The target was HesB, an Fe-S cluster assembly protein from Amycolatopsis. Its binding site consisted mainly of beta strands, with contributions from a helix and nearby loops, and the binder was a nanobody.

Target sequence: MFTITESAAEAINQLTAAQDVQVRGGLRMTLSGLPEDGAALSVEITSHPAPGDDVVDAAGTQVFLARETRVRLADKILDARKDVNGHFTFLVANPQ

Starting nanobody: QVQLVESGGGLVQAGGSLRLSCAASGFTLRIVTMAWYRQAPGKEREWVAAIDTGSGSTRYADSVKGRFTISRDNAKNTVYLQMNSLKPEDTAVYYCNVEVPVSPGIYFEYWGQGTQVTVSA

Predicted structure:
């Protein structure tokens, strides 16, 4: 099961609020490229999910997983922190 | 998949030098921020140095300024940390970190597994 930490949910809430899309918006995650070529995971704030996205609800926030991304992120954890420059940074980790 | 592999750690006497390497794969070093962090036993992980691989701009924590130099070789997708005048308090596991911009104001980060540096008195 894909899990979203409290820190990640709070970061997403702040980002959606900053873009005035709190009601239906969320963090959309996509993968590009082939797994063996080191596929790139990218994220963006969107106002609604795209057709075919999986919607993951966590602590009053939403994450939208593009179809190919759901399989690749099974059993992963989405976490977030603020870096030394004050930017929100996200990471995907394995369960401990 | 993005991977960072640190190397170059080891045991060295105080006053000595080591060069750490962080080999990157699964992304291009053209426009990212790469950094070194360290964690000593019983302490929180702390930032050491950073480089913007596009511009070459560097930044250092006060505790290492003047002793450590971060650099990059974009052709090899590798970032280096040259550590000179090492002190016992520099003993730690050193981690490579990359922050990849994925949207305005939003970054995705990746960590290596770390390399041990031990500085004996």
């Amino acid at each position: 099961m894909f899990t979203i930490t409290e820190s990640a949910a709070e970061a997403i809430n702040q980002l959606t609020a900053a873009q005035d899309v709190q009601v239906r918006g969320g963090l959309r995650m996509t993968l590009s490229g082939l797994p063996e070529d080191g596929a790139a995971l990218s994220v963006e704030i969107t106002s609604h999910p795209a057709p075919g996205d999986d919607v993951v609800d966590a602590a009053g926030t939403q994450v939208f997983l593009a179809r190919e991304t759901r399989v690749r992120l099974a059993d992963k954890i989405l976490d977030a922190r603020k870096d030394v420059n004050g930017h929100f940074t996200f990471l995907v980790a394995n369960p401990q | 998949q993005v991977q960072l592999v640190e190397s170059g750690g080891g045991l060295v006497q105080a006053g000595g030098s080591l060069r750490l390497s962080c080999a990157a794969s699964g992304f291009t070093l053209r426009i990212v921020t790469m950094a070194w962090y360290r964690q000593a036993p019983g302490k929180e992980r702390e930032w050491v140095a950073a480089i913007d691989t596009g511009s070459g701009s560097t930044r250092y924590a006060d505790s290492v300024k003047g002793r450590f130099t971060i650099s990059r070789d974009n052709a090899k997708n590798t970032v280096y940390l040259q550590m000179n005048s090492l002190k016992p308090e520099d003993t730690a596991v050193y981690y490579c970190n990359v922050e990849v911009p994925v949207s305005p104001g939003i970054y995705f980060e990746y960590w290596g597994q770390g390399t041990q540096v031990t500085v004996s008195a």

All structures and binding effects here were computed rather than measured, and may be mistaken. Residues are numbered sequentially along each chain, not by an antibody scheme. Each mutant was made from, and compared with, the best design so far, called the incumbent.

## Mutant 1

G105A, I106R and Y110A altered the binder's CDR3. I106 had packed against target L15, I45 and F90, G105 had grazed target F88, and Y110 had no steady partner. Introducing them brought a steep decline in predicted binding. No reliable pose emerged, but placing a charge in a hydrophobic patch was a plausible cause.

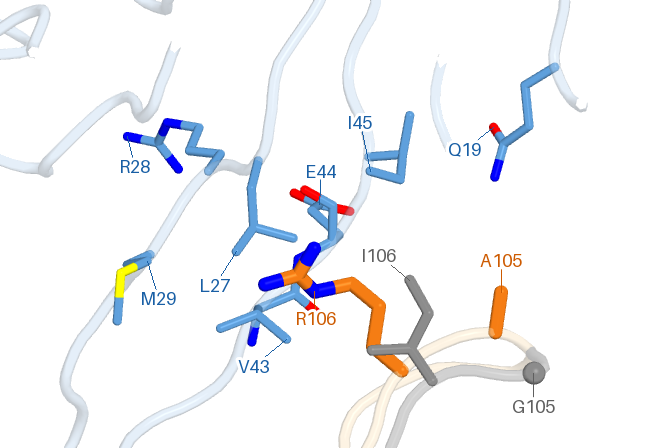
I106R and G105A overlaid on the earlier pose near target L27, V43 and I45, with old side chains gray, new ones orange and target residues blue. The close-ups each come from a single predicted structure, whose polar contacts are dashed; the description keeps to bonds found in a majority of the models.

## Mutant 2

V102I enlarged a CDR3 residue that rested on target V43. Per the model, binding moved downward. The mutant could not be placed with confidence, perhaps because there was little room for the extra carbon.

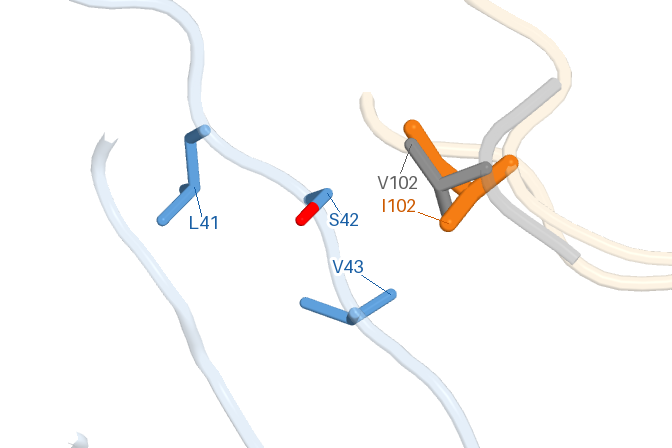
V102I beside target L41, S42 and V43.

## Mutant 3

V102I was combined with G105N and F108N, the last replacing a CDR3 ring that lay against target L41, V43, F90, L91 and V92. The prediction was a far poorer binder, with no dependable pose. Losing that hydrophobic packing may have compounded the cost of V102I.

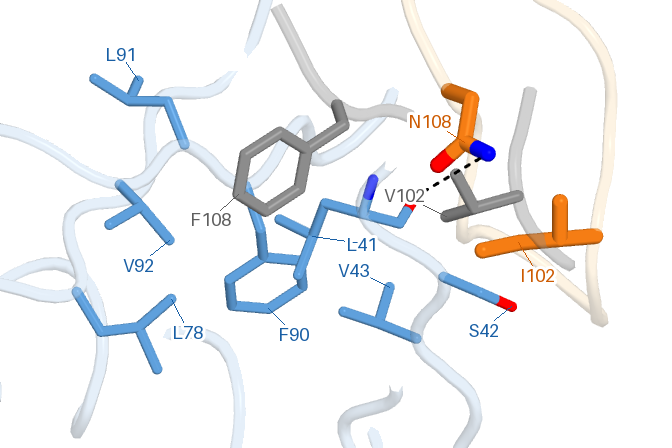
F108N and V102I near target L41, V43 and F90.

## Mutant 4

R59T replaced a CDR2 residue hydrogen-bonded to target N85, and I106A shortened the side chain touching target L15, I45 and F90. The pair was expected to weaken binding greatly. The pose was uncertain, and either loss could have been responsible.

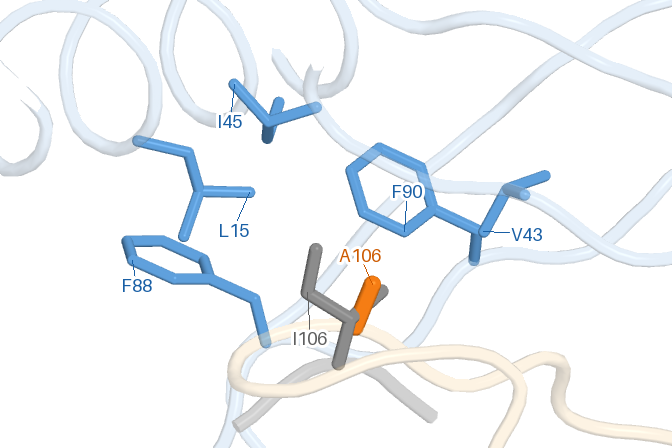
I106A overlaid on the earlier pose near target L15, I45 and F90.

## Mutant 5

R59K changed the same partner of target N85, while G105N added a side chain near target F88. Together they improved predicted binding, and this mutant became the incumbent. K59 kept the hydrogen bond, N105 still only brushed its neighbor, and binder E99 lost a salt bridge to target R81. These contacts did not explain the gain.

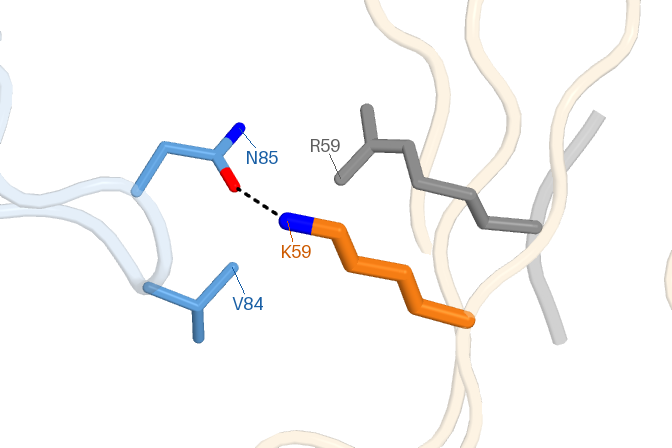
R59K beside target V84 and N85.

## Mutant 6

E99K reversed the charge of a CDR3 residue lying against target D83 and T89. Modelled binding fell sharply, and no convincing pose remained. Although lysine might have attracted the aspartate, it may have been repelled by nearby target R81.

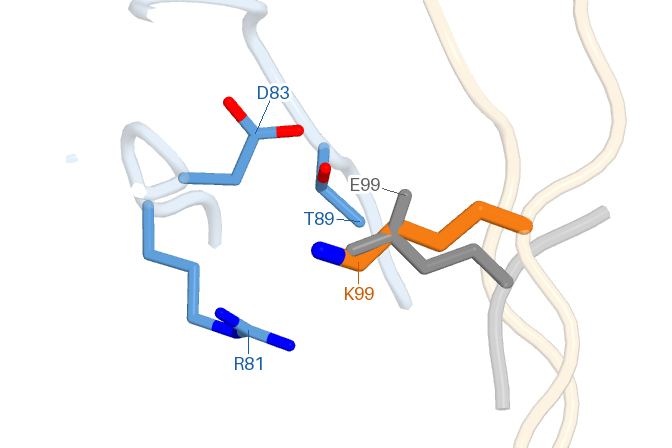
E99K near target R81, D83 and T89.

## Mutant 7

T33I changed a CDR1 residue with no steady contact, and V102A trimmed the valine on target V43. The mutant was predicted to be on par with the incumbent and was not kept. I33 skimmed target N85 and H87, while alanine still reached V43, suggesting that position 102 needed little bulk.

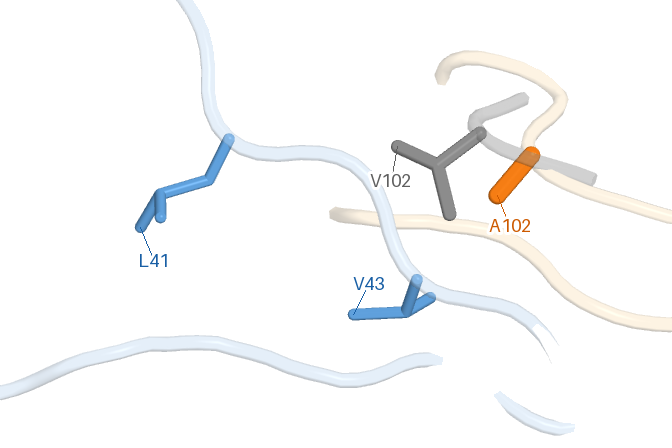
V102A beside target L41 and V43.

## Mutant 8

S57T added a methyl group to a CDR2 residue that made no lasting target contact. Binding was expected to stay about the same, so the incumbent stood. The threonine also lacked a partner, which probably explained the indifference.

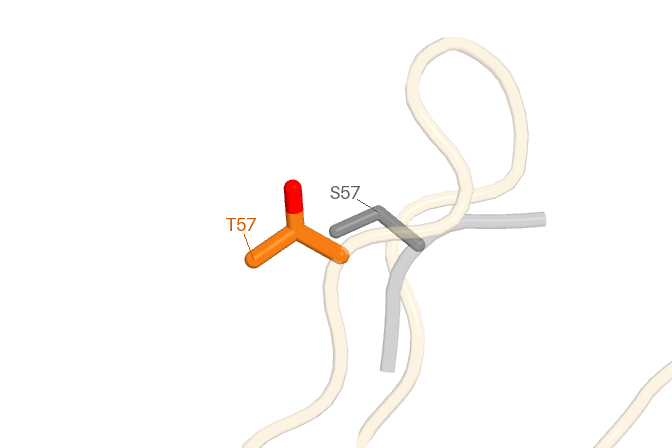
S57T, with no target residue close enough to draw.

## Mutant 9

L29S and T33I changed CDR1 residues without steady contacts, and F108L replaced the ring on target L41, V43, L78, F90, L91 and V92. Introducing them improved predicted binding, and all three were carried forward. S29 stayed clear of the target, I33 packed against target H87, and L108 retained target L41, V43 and F90. Binder E99 also gained a hydrogen bond to that histidine. A better fit there may have helped, though no mutation was isolated.

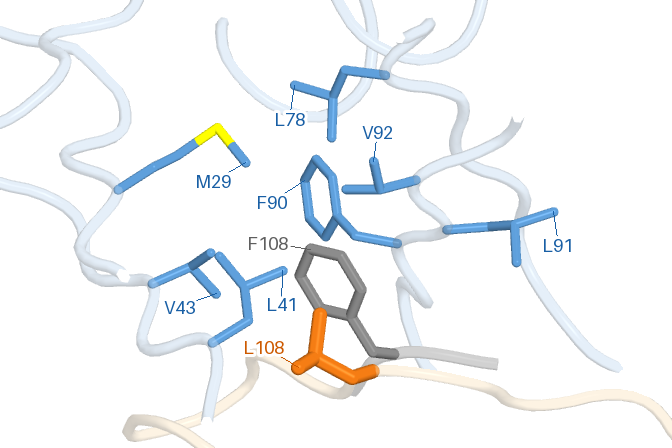
F108L among target L41, V43, L78 and F90.

## Mutant 10

V102A again shortened the valine on target V43, this time alone. Per the model, binding moved upward, making this the incumbent. Alanine only grazed V43, so the benefit may have come from relieved crowding, consistent with the cost of isoleucine. Its earlier neutral showing alongside T33I suggested that the effect depended on the surrounding residues.

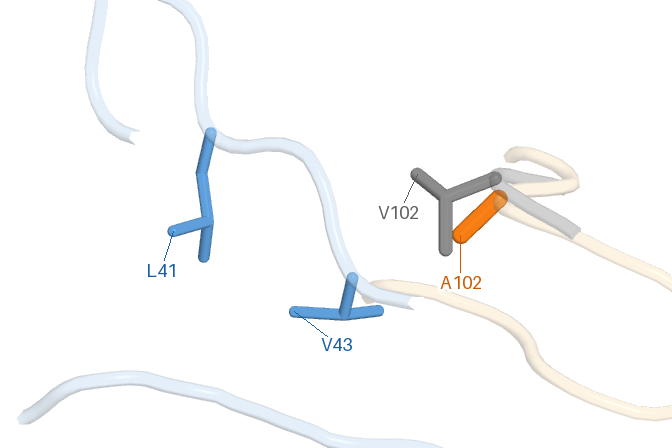
V102A near target L41 and V43.

## Mutant 11

I33T, E99L and L108F came together. I33 had packed against target H87, E99 had hydrogen-bonded to it, and L108 had touched target L41, V43 and F90. The prediction was a much poorer binder. F108 kept those contacts, but neither T33 nor L99 engaged the histidine, a likely source of the decline.

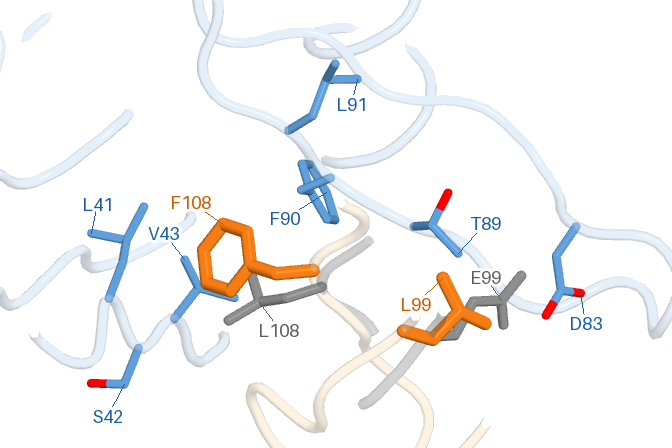
L108F and E99L near target L41, V43, D83, T89 and F90.

## Mutant 12

E99L alone removed the carboxylate that bonded to target H87 and lay near the like charge of target D83. It was expected to weaken binding severely. Leucine packed against target D83 and T89 but could not form the hydrogen bond, and binder I33 lost its hold on the histidine. The glutamate's polar interactions apparently outweighed any repulsion.

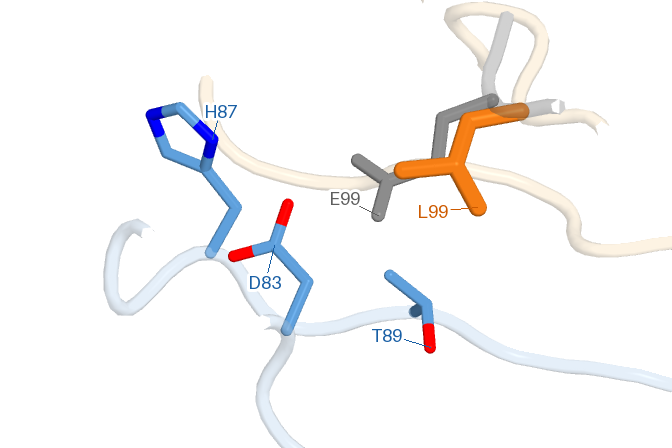
E99L beside target D83, H87 and T89.

## Mutant 13

N97L, N105D and Y107R all lay in CDR3. N97 had brushed target R81, N105 had brushed target L15 and F88, and Y107 had rested on target H87 and T89. Introducing them lowered predicted binding. R107 kept the tyrosine's contacts and added a salt bridge to target D83, but binder I33 and E99 both disengaged from the histidine, which may have cost more.

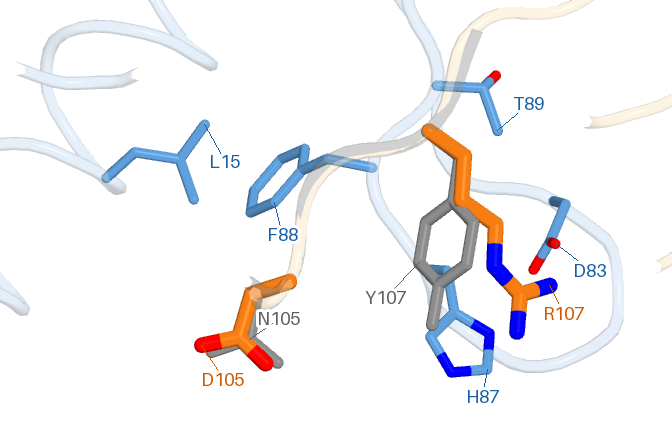
Y107R and N105D near target L15, D83, H87 and F88.

## Mutant 14

I33T and L108H replaced the residues on target H87 and the hydrophobic patch, while S103K replaced a CDR3 serine hydrogen-bonded to the backbone of target V43. Modelled binding dropped steeply. K103 traded that bond for a salt bridge to target E44, while T33 and H108 made only glancing contacts. The new charge pair probably could not offset these losses.

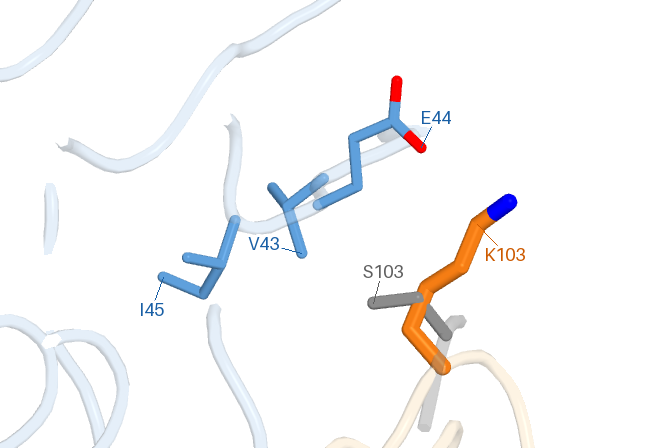
S103K beside target V43, E44 and I45.

## Mutant 15

I33K, S103G and L108F changed the same partners of target H87, the V43 backbone and the hydrophobic patch. The mutant was predicted to bind far less well. The pose shifted: K33 formed a salt bridge with target D83, G103 lost the hydrogen bond, and F108 lay against target F90 and V92. The rearrangement may have been costly, but could not be traced to one mutation.

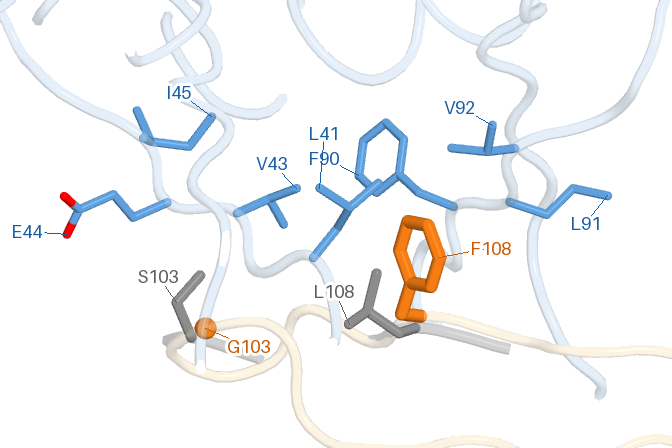
L108F and S103G near target V43, E44, F90 and V92.

## Mutant 16

K59F replaced the partner of target N85, and E109Y replaced a CDR3 glutamate that formed a salt bridge with target R81 and a hydrogen bond with target T89. Much weaker binding was expected. No trustworthy pose emerged, plausibly because aromatic rings could not reproduce these polar interactions.

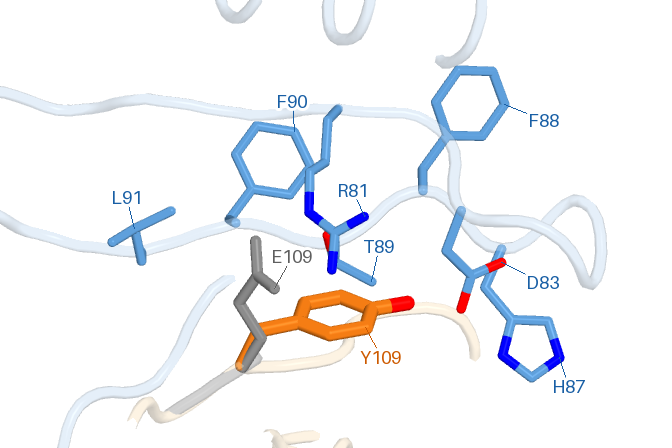
E109Y overlaid on the earlier pose near target R81, T89 and L91.

## Mutant 17

Y107H and E109L changed the tyrosine on target H87 and T89 and the glutamate paired with target R81. Introducing them brought a large decline in predicted binding and left the pose unresolved. Loss of the salt bridge, shared with the preceding mutant, was a possible cause, although position 109 was never changed alone.

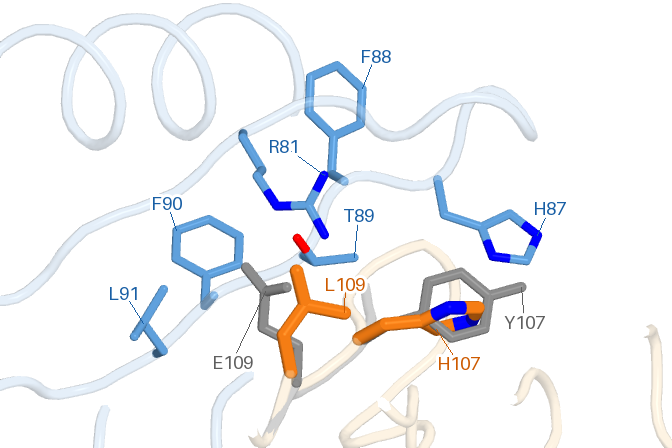
Y107H and E109L overlaid on the earlier pose near target R81, H87 and T89.

## What the predictions favored

The best design was mutant 10, which carried L29S, T33I, R59K, V102A, G105N and F108L. It had a confidently modelled interface and was predicted to bind far better than the starting nanobody.

Final sequence: QVQLVESGGGLVQAGGSLRLSCAASGFTSRIVIMAWYRQAPGKEREWVAAIDTGSGSTKYADSVKGRFTISRDNAKNTVYLQMNSLKPEDTAVYYCNVEVPASPNIYLEYWGQGTQVTVSA

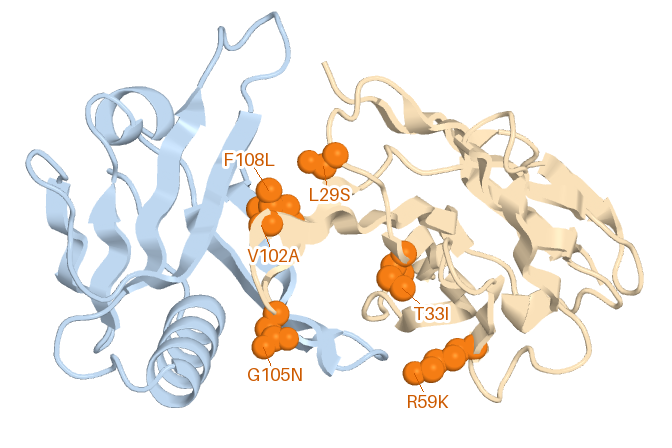
The final complex, with the target pale blue, the binder pale orange and side chains that differ from the start as orange spheres.

The predictions favored a CDR3 that paired with a target strand, through backbone hydrogen bonds from binder Y107 to target F88 and F90 and from binder E109 to target F90. Hydrophobic side chains at binder 106 and 108 covered target L15, L41, V43, I45 and F90, with a small residue preferred at binder 102. Around this core, binder I33, E99 and Y107 met target H87, binder E109 paired with target R81, binder S103 bonded to the backbone of target V43, and binder K59 bonded to target N85.

The clearest changes to avoid were extra bulk at binder 102 and replacement of the glutamate at 99. Combined mutations also argued against polar residues at 108, arginine or alanine at 106, and loss of the acid at 109. Mutants that gained a salt bridge to target D83 or E44 while giving up existing packing and hydrogen bonds were all predicted to bind less well.